The target was a metalloregulator of the ArsR/SmtB family of transcription factors.

Target sequence: MHEDKKLRNGSPKRVPSDHVHVPAITESGSLELAAAEVLKLLADPTRIRIILTLGKAEEMSVNEISATVAKRPATVSQHLAKMRLARMVTTRHQGTSVYYSLTDEHAIQLISEAMNQAEHAVSAEALSRTHTHDN

Starting nanobody (VHH) sequence: QVQLVESGGGLVQPGGSLRLSCVDSRSDFDSVLPNWYRQAPGKERELVAALYGKRVTNYADSVKGRFTISRDNAKNTVYLQMRDLKPEDTAVYYCNLFDLATGSYSPWGQGTQVTVSS

A model of the two together, with the target as the first chain:
């Protein structure tokens, strides 16, 4: 794969993805471990809501996120710090203000699938209990 | 208490179009994520469309390219624009809201019937 010039499908963002040199990471299990870390970061209900909130806007301050998810700014900041270290969010500085945005759509896509899966389980139980006759 | 009212269903011929609406009486519509579900006779309720942020949507494969979810925050309204309707789209359609402040989904409303037949 000629990374950025020949193949339009492969479009790693900032770091040019080397063609097939990625296999060295797979041999160490680094890709599986990195994926597990991503899932661990997503395994927090408050962090899920923060990610979904960031998906609604181009960028948000900690106070704006805090108001939306109904959590204290200090709590939101701690979550954002973990997400920033994992490159799930990026920051823009304007004076003393810091604005957060999602690095890309992957986190929301993973969360949406997890929520859809959870919703299927809840909806099936609700239909059997509350009412297929409701209609 | 949250009360969702779906409307816009009806009888339509194959190839036709409908726009469903869902109105939410709550005052903080900006803090929710909208979804549309449907339930055909004898089937489980299934996700049709979800709006997970400004530009991330999830559509059932059977409706991709034909249905569009949207929202108008000024009217506290969620829409489902349905085009090129097919008999298999016949179902009761429900909207649902995920509340970002509580992490809870809204109760189901009565839904709106869509019937596609020649």
């Amino acid at each position: 794969m000629h990374e950025d010039k020949k193949l339009r499908n492969g479009s790693p963002k900032r770091v040019p993805s080397d063609h097939v040199h990625v296999p060295a990471i797979t041999e160490s299990g680094s890709l599986e471990l990195a994926a597990a870390e991503v899932l661990k970061l997503l395994a927090d209900p408050t962090r899920i809501r923060i990610i979904l909130t960031l998906g609604k806007a181009e960028e948000m301050s900690v106070n704006e996120i805090s108001a939306t998810v109904a959590k204290r700014p200090a709590t939101v900041s701690q979550h954002l710090a973990k997400m920033r270290l994992a490159r799930m969010v990026t920051t823009r500085h304007q004076g003393t203000s810091v604005y957060y945005s999602l690095t890309d759509e992957h986190a929301i896509q993973l969360i949406s699938e997890a929520m859809n899966q959870a919703e299927h389980a809840v909806s099936a139980e609700a239909l059997s209990r509350t009412h297929t006759h409701d209609n | 208490q949250v009360q969702l009212v779906e409307s816009g269903g009806g009888l339509v011929q194959p190839g036709g179009s409908l726009r469903l609406s869902c109105v939410d009486s709550r005052s903080d519509f900006d803090s929710v994520l909208p979804n549309w579900y449907r339930q055909a006779p004898g089937k489980e309720r299934e996700l049709v469309a979800a709006l997970y942020g400004k530009r991330v949507t999830n559509y059932a494969d059977s409706v991709k390219g034909r249905f569009t979810i949207s929202r108008d925050n000024a009217k506290n309204t969620v829409y489902l624009q349905m085009r090129d309707l097919k008999p298999e789209d016949t179902a009761v359609y429900y909207c649902n809201l995920f509340d970002l402040a509580t992490g809870s989904y809204s109760p189901w409303g009565q839904g709106t019937q869509v019937t596609v037949s020649s």

Binding was never measured, and all structures and outcomes described here are computed predictions.

## Variant 1: position 53

The replacement p.Gly53Pro was predicted to impair binding severely. In the starting design, Gly53 of the binder's CDR2 loop only grazed target Gly55 and Lys56, and with proline the binder could not be placed reliably. Proline adds bulk and restricts the backbone, which this version of the loop may not have accommodated. The starting design remained the running best.

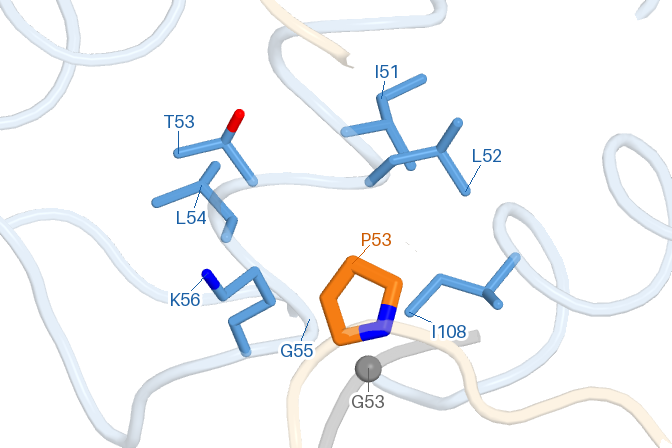
The p.Gly53Pro replacement is overlaid on the earlier pose, with the old residue in gray, the new one in orange and target residues, including Leu52, Gly55, Lys56 and Ile108, in blue. These views use one predicted model apiece and draw its polar contacts as dashes; the discussion ignores those that don't recur across predictions.

## Variant 2: position 54

With p.Lys54Arg, affinity was expected to stay about the same. Binder Lys54 formed a backbone-to-backbone hydrogen bond with target Gly55, lay against Lys56 and made a salt bridge to Glu58. Arginine, also long and positively charged, preserved these interactions and added packing against target Ala57 and Glu58 without evident benefit. It was not kept.

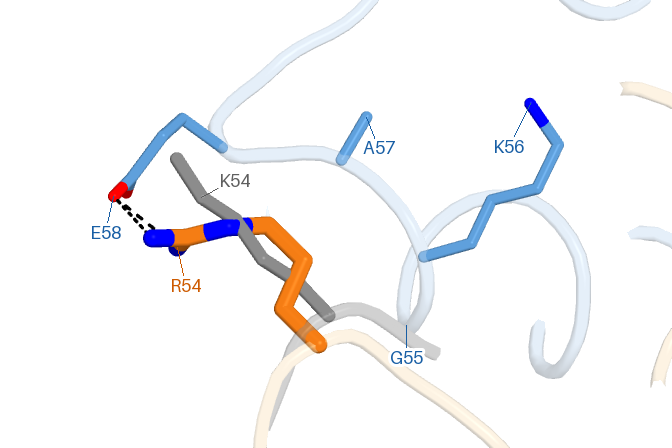
The p.Lys54Arg replacement is shown beside target Gly55, Lys56, Ala57 and Glu58.

## Variant 3: positions 53, 58 and 105

The combination p.Gly53Glu + p.Asn58Ala + p.Tyr105Trp was expected to reduce affinity sharply. All three original residues had made marginal contacts: Gly53 with target Gly55 and Lys56, Asn58 with target Glu113 and Asn116, and Tyr105 with target Met115 and Glu119. No dependable complex emerged, and the variant was dropped without showing which replacement was responsible.

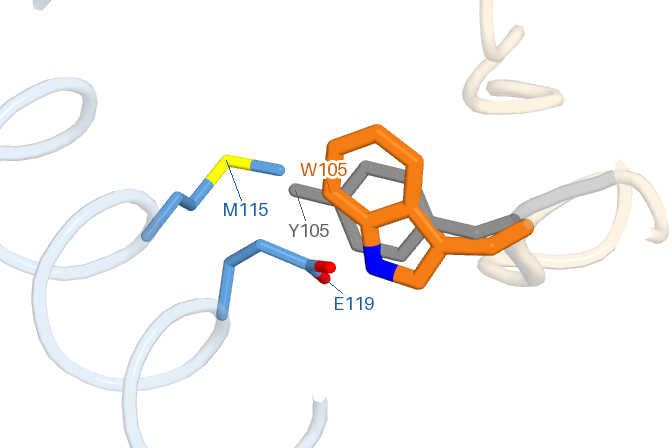
The p.Tyr105Trp replacement is superimposed on the earlier pose near target Met115 and Glu119.

## Variant 4: positions 31, 98 and 103

For p.Ser31Ala + p.Phe98Tyr + p.Gly103Ser, the prediction was greatly impaired binding, and the set was discarded. Phe98, in the binder's CDR3, had rested against target Arg49, Leu52 and Met115, whereas the other two residues scarcely reached the target. A tyrosine hydroxyl may be costly in that largely nonpolar setting, although the pose was uncertain and the replacement was not tested alone.

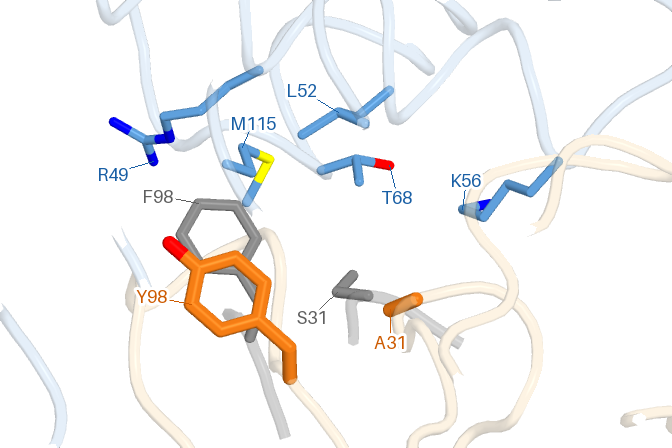
The replacements p.Phe98Tyr and p.Ser31Ala appear with target Arg49, Leu52, Lys56, Thr68 and Met115.

## Variant 5: position 98

On its own, p.Phe98Pro was expected to reduce affinity greatly. It removed the aromatic ring that had covered target Arg49, Leu52 and Met115, and no convincing binding mode remained. Lost packing, a distorted CDR3 backbone or both could explain this. Phenylalanine was retained.

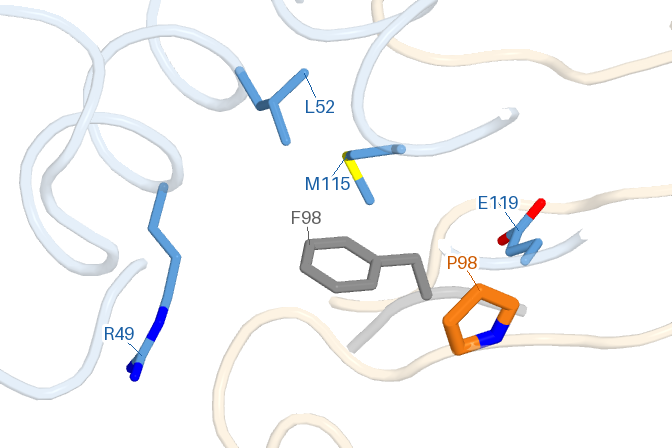
The p.Phe98Pro replacement is drawn with target Arg49, Leu52, Met115 and Glu119.

## Variant 6: positions 98, 102 and 105

Together, p.Phe98Glu + p.Thr102Asp + p.Tyr105His were predicted to impair binding severely and were not adopted. Binder Phe98 had packed against target Arg49 and Thr102 had brushed it, yet acidic residues at these positions gave no reliable complex. Placing a charge beside target Leu52 and Met115 plausibly outweighed any attraction to the arginine, but the three effects could not be separated.

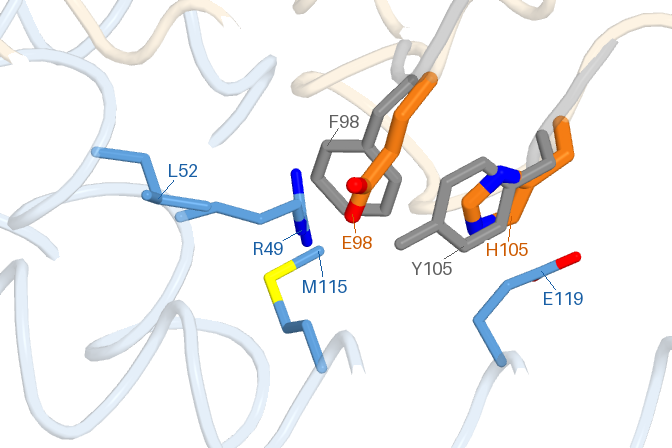
The replacements p.Phe98Glu and p.Tyr105His are laid onto the earlier pose beside target Arg49, Leu52, Met115 and Glu119.

## Variant 7: position 53

Introducing p.Gly53Ile was expected to reduce affinity by a wide margin. Glycine's light contact with target Gly55 and Lys56 gave way to an uncertain pose, suggesting that the loop, as it then sat, had little room for a branched side chain. The running best was unchanged.

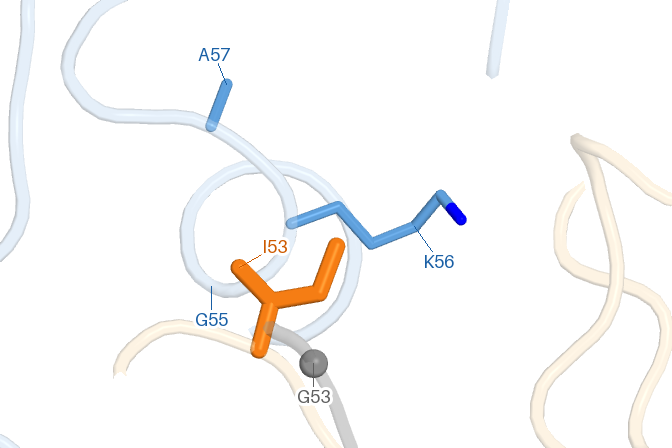
The p.Gly53Ile replacement is shown next to target Gly55, Lys56 and Ala57.

## Variant 8: positions 53, 101 and 103

The set p.Gly53Arg + p.Ala101Val + p.Gly103Lys was predicted to impair binding heavily and was set aside. The backbone of binder Ala101 had hydrogen-bonded to target Arg49, with Gly103 close by. Crowding or repulsion near target Lys56 and Arg49 was conceivable, but there was no trustworthy pose to confirm either.

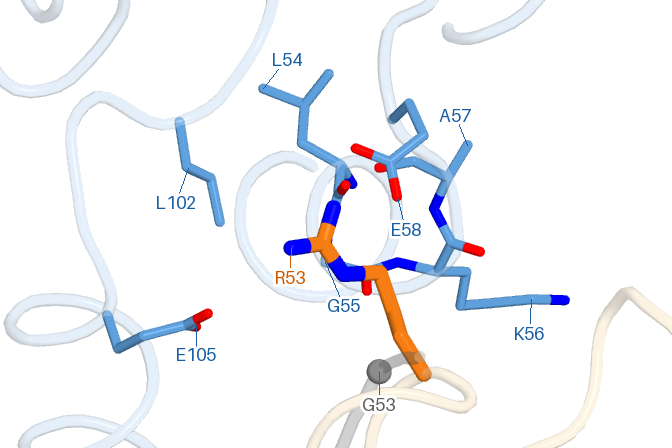
The p.Gly53Arg replacement is overlaid on the earlier pose among target residues including Gly55, Lys56, Glu58 and Glu105.

## Variant 9: position 98

With p.Phe98Val, a large reduction in affinity was expected, and the replacement was rejected. The binder no longer had a well-defined placement. Valine is nonpolar but short, so spanning target Arg49, Leu52 and Met115 probably required the reach and flat face of phenylalanine as well as its hydrophobicity.

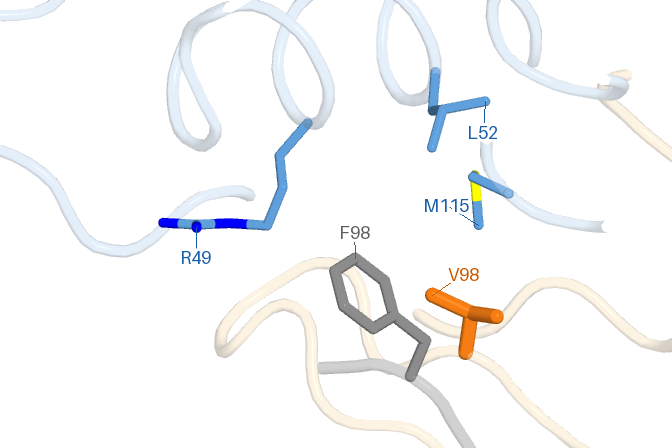
The p.Phe98Val replacement appears alongside target Arg49, Leu52 and Met115.

## Variant 10: position 32

The CDR1 replacement p.Val32Thr was predicted to improve binding, and this variant became the running best. Valine and threonine alike made only glancing contact with target Lys56, so direct contacts did not explain the gain. Threonine has a similar shape but carries a hydroxyl, which may have suited the loop or its exposure to water.

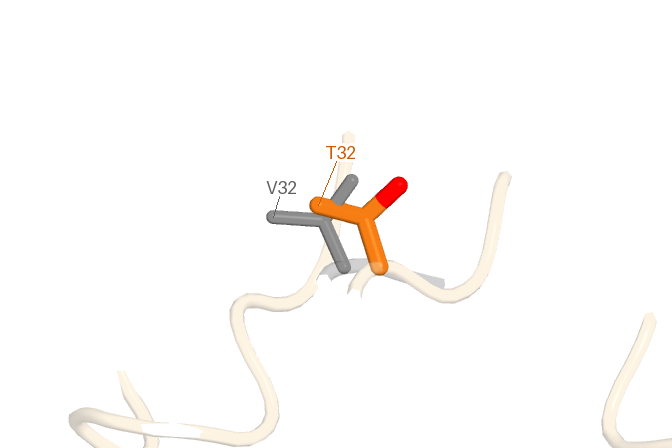
The p.Val32Thr replacement is shown with no target residue near enough to be drawn.

## Variant 11: positions 33, 58 and 103

Added to the Thr32 design, p.Leu33Val + p.Asn58Leu + p.Gly103Gln was expected to reduce affinity steeply. In the running best, binder Leu33 lay against target Leu52 and Lys56, and binder Asn58 against target Asn116. Shortening the first or making the second nonpolar could have weakened the fit, though the uncertain pose left the cause open. None of the three was carried forward.

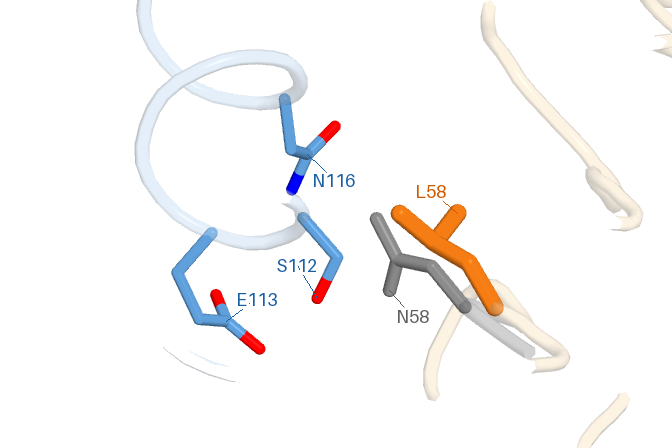
The p.Asn58Leu replacement is superimposed on the earlier pose near target Ser112, Glu113 and Asn116.

## Variant 12: position 54

In the Thr32 background, p.Lys54Arg left predicted binding essentially unchanged. Arginine kept the backbone hydrogen bond to target Gly55 and the packing against Lys56 and Ala57, but it now lay against Glu58 without lysine's salt bridge. That ion pair therefore seemed to contribute little. The running best kept lysine.

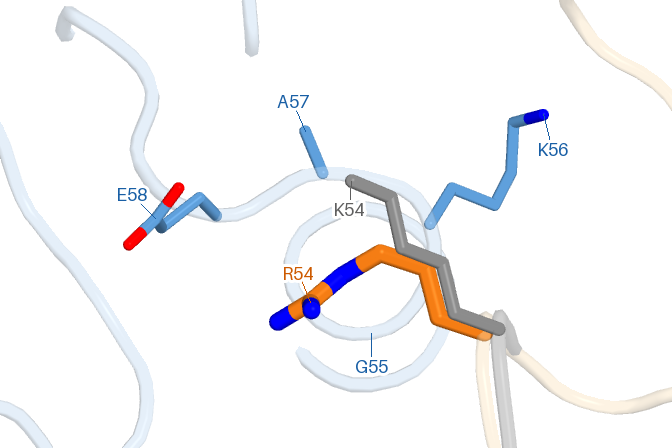
The p.Lys54Arg replacement is drawn with target Gly55, Lys56, Ala57 and Glu58.

## Variant 13: positions 31, 53 and 54

The combination p.Ser31Asn + p.Gly53Pro + p.Lys54Arg was expected to enhance affinity greatly, and all three joined Thr32 in the running best. The binder shifted on the target. Where Ser31 had only skimmed target Thr68, Asn31 hydrogen-bonded to its backbone. Binder Pro53 settled against target Leu52, Gly55, Lys56 and Ile108, supplying nonpolar surface that glycine lacked. Binder Arg54 hydrogen-bonded to the backbone of target Gly55 and packed against Gly55, Glu105 and Ile108, giving up lysine's contacts with Lys56, Ala57 and Glu58.

Elsewhere, binder Leu33 lost contact with target Lys56, while target Glu105 lost its salt bridge to binder Arg55 and its packing with binder Val56. Proline alone had been strongly unfavorable in the starting design and arginine alone neutral, so the gain probably arose from cooperation in the shifted pose, perhaps also involving Thr32. Asn31 was never tested separately.

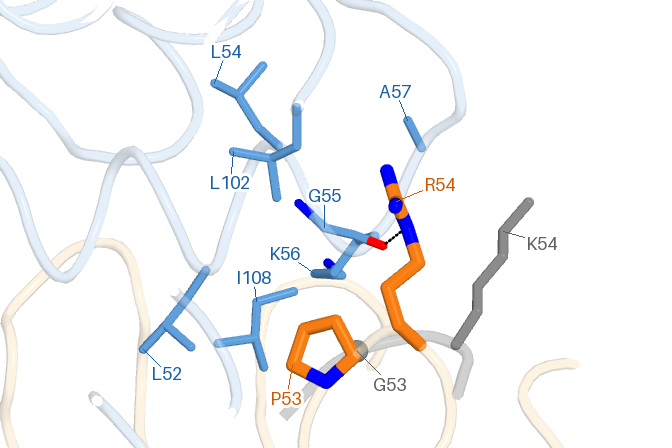
The replacements p.Lys54Arg and p.Gly53Pro are shown among target residues including Leu52, Gly55, Lys56 and Ile108.

## Variant 14: position 103

The single replacement p.Gly103Tyr was predicted to impair binding severely and was not kept. Tyrosine packed against target Arg49, which glycine had hardly reached, but that arginine lost its contact with binder Phe98 and its hydrogen bond to the backbone of binder Leu100. The bond from binder Asn31 to target Thr68 also disappeared. The ring apparently gained its contact at the expense of more valuable ones.

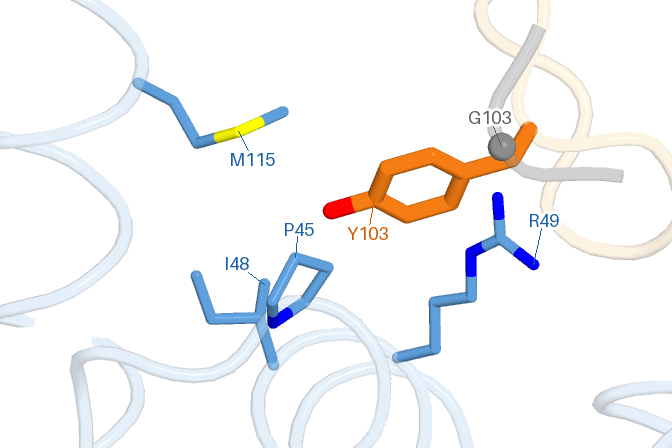
The p.Gly103Tyr replacement appears with target Pro45, Ile48, Arg49 and Met115.

## Variant 15: positions 31, 32 and 53

Relative to the running best, p.Asn31Tyr + p.Thr32Tyr + p.Pro53Tyr was expected to reduce affinity. Binder Tyr31 rested on target Thr68 without asparagine's hydrogen bond, and Tyr32 found no lasting partner. Binder Tyr53 still met target Leu52, Gly55 and Lys56, but not Ile108. Binder Leu100 gained contact with target Thr68, while the backbone of binder Asp30 lost its hydrogen bond to target Lys56. The added packing seemingly could not offset these losses, and the variant was dropped.

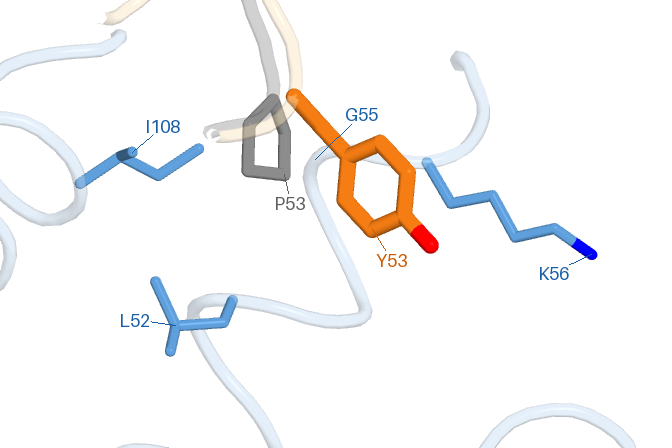
The p.Pro53Tyr replacement is shown beside target Leu52, Gly55, Lys56 and Ile108.

## What the predictions favored

The best design overall was variant 13, which carried p.Ser31Asn + p.Val32Thr + p.Gly53Pro + p.Lys54Arg. Its interface was modelled with confidence, and it was predicted to bind far better than the starting nanobody.

Final sequence: QVQLVESGGGLVQPGGSLRLSCVDSRSDFDNTLPNWYRQAPGKERELVAALYPRRVTNYADSVKGRFTISRDNAKNTVYLQMRDLKPEDTAVYYCNLFDLATGSYSPWGQGTQVTVSS

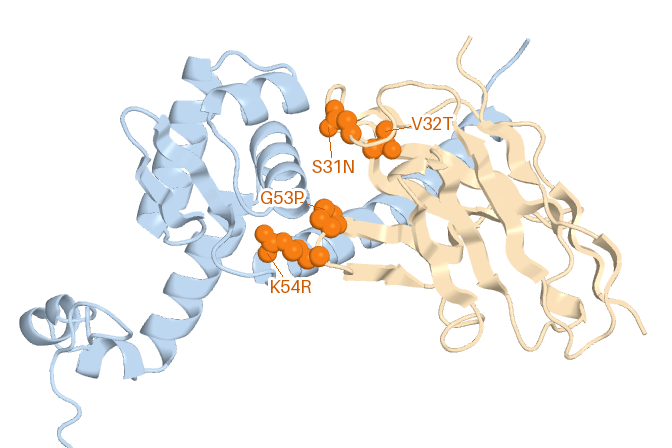
The whole final complex is shown with the target in pale blue, the binder in pale orange and the side chains that differ from the start as orange spheres.

The predictions favored close packing over target Leu52, Ile108 and Met115, supplied by the aliphatic and aromatic side chains of binder Leu33, Tyr52, Pro53, Val56, Phe98 and Leu100. Hydrogen bonds involving backbone atoms accompanied this packing. The binder's backbone engaged target Lys56 at Asp30 and target Arg49 at Leu100 and Ala101, while the polar side chains of binder Asn31, Arg54 and Asn58 reached the target's backbone at Thr68, Gly55 and Ser112, respectively. Framework Tyr37 and Leu47 covered target Glu119.

The preferred binder had phenylalanine at 98, threonine at 32, glycine at 103, and Asn31, Pro53 and Arg54 as a set. The predictions disfavored every tested substitute for Phe98, a bulky residue at 103 beside target Arg49, tyrosines at 31, 32 and 53 together, and enlarging residue 53 on its own in the starting loop.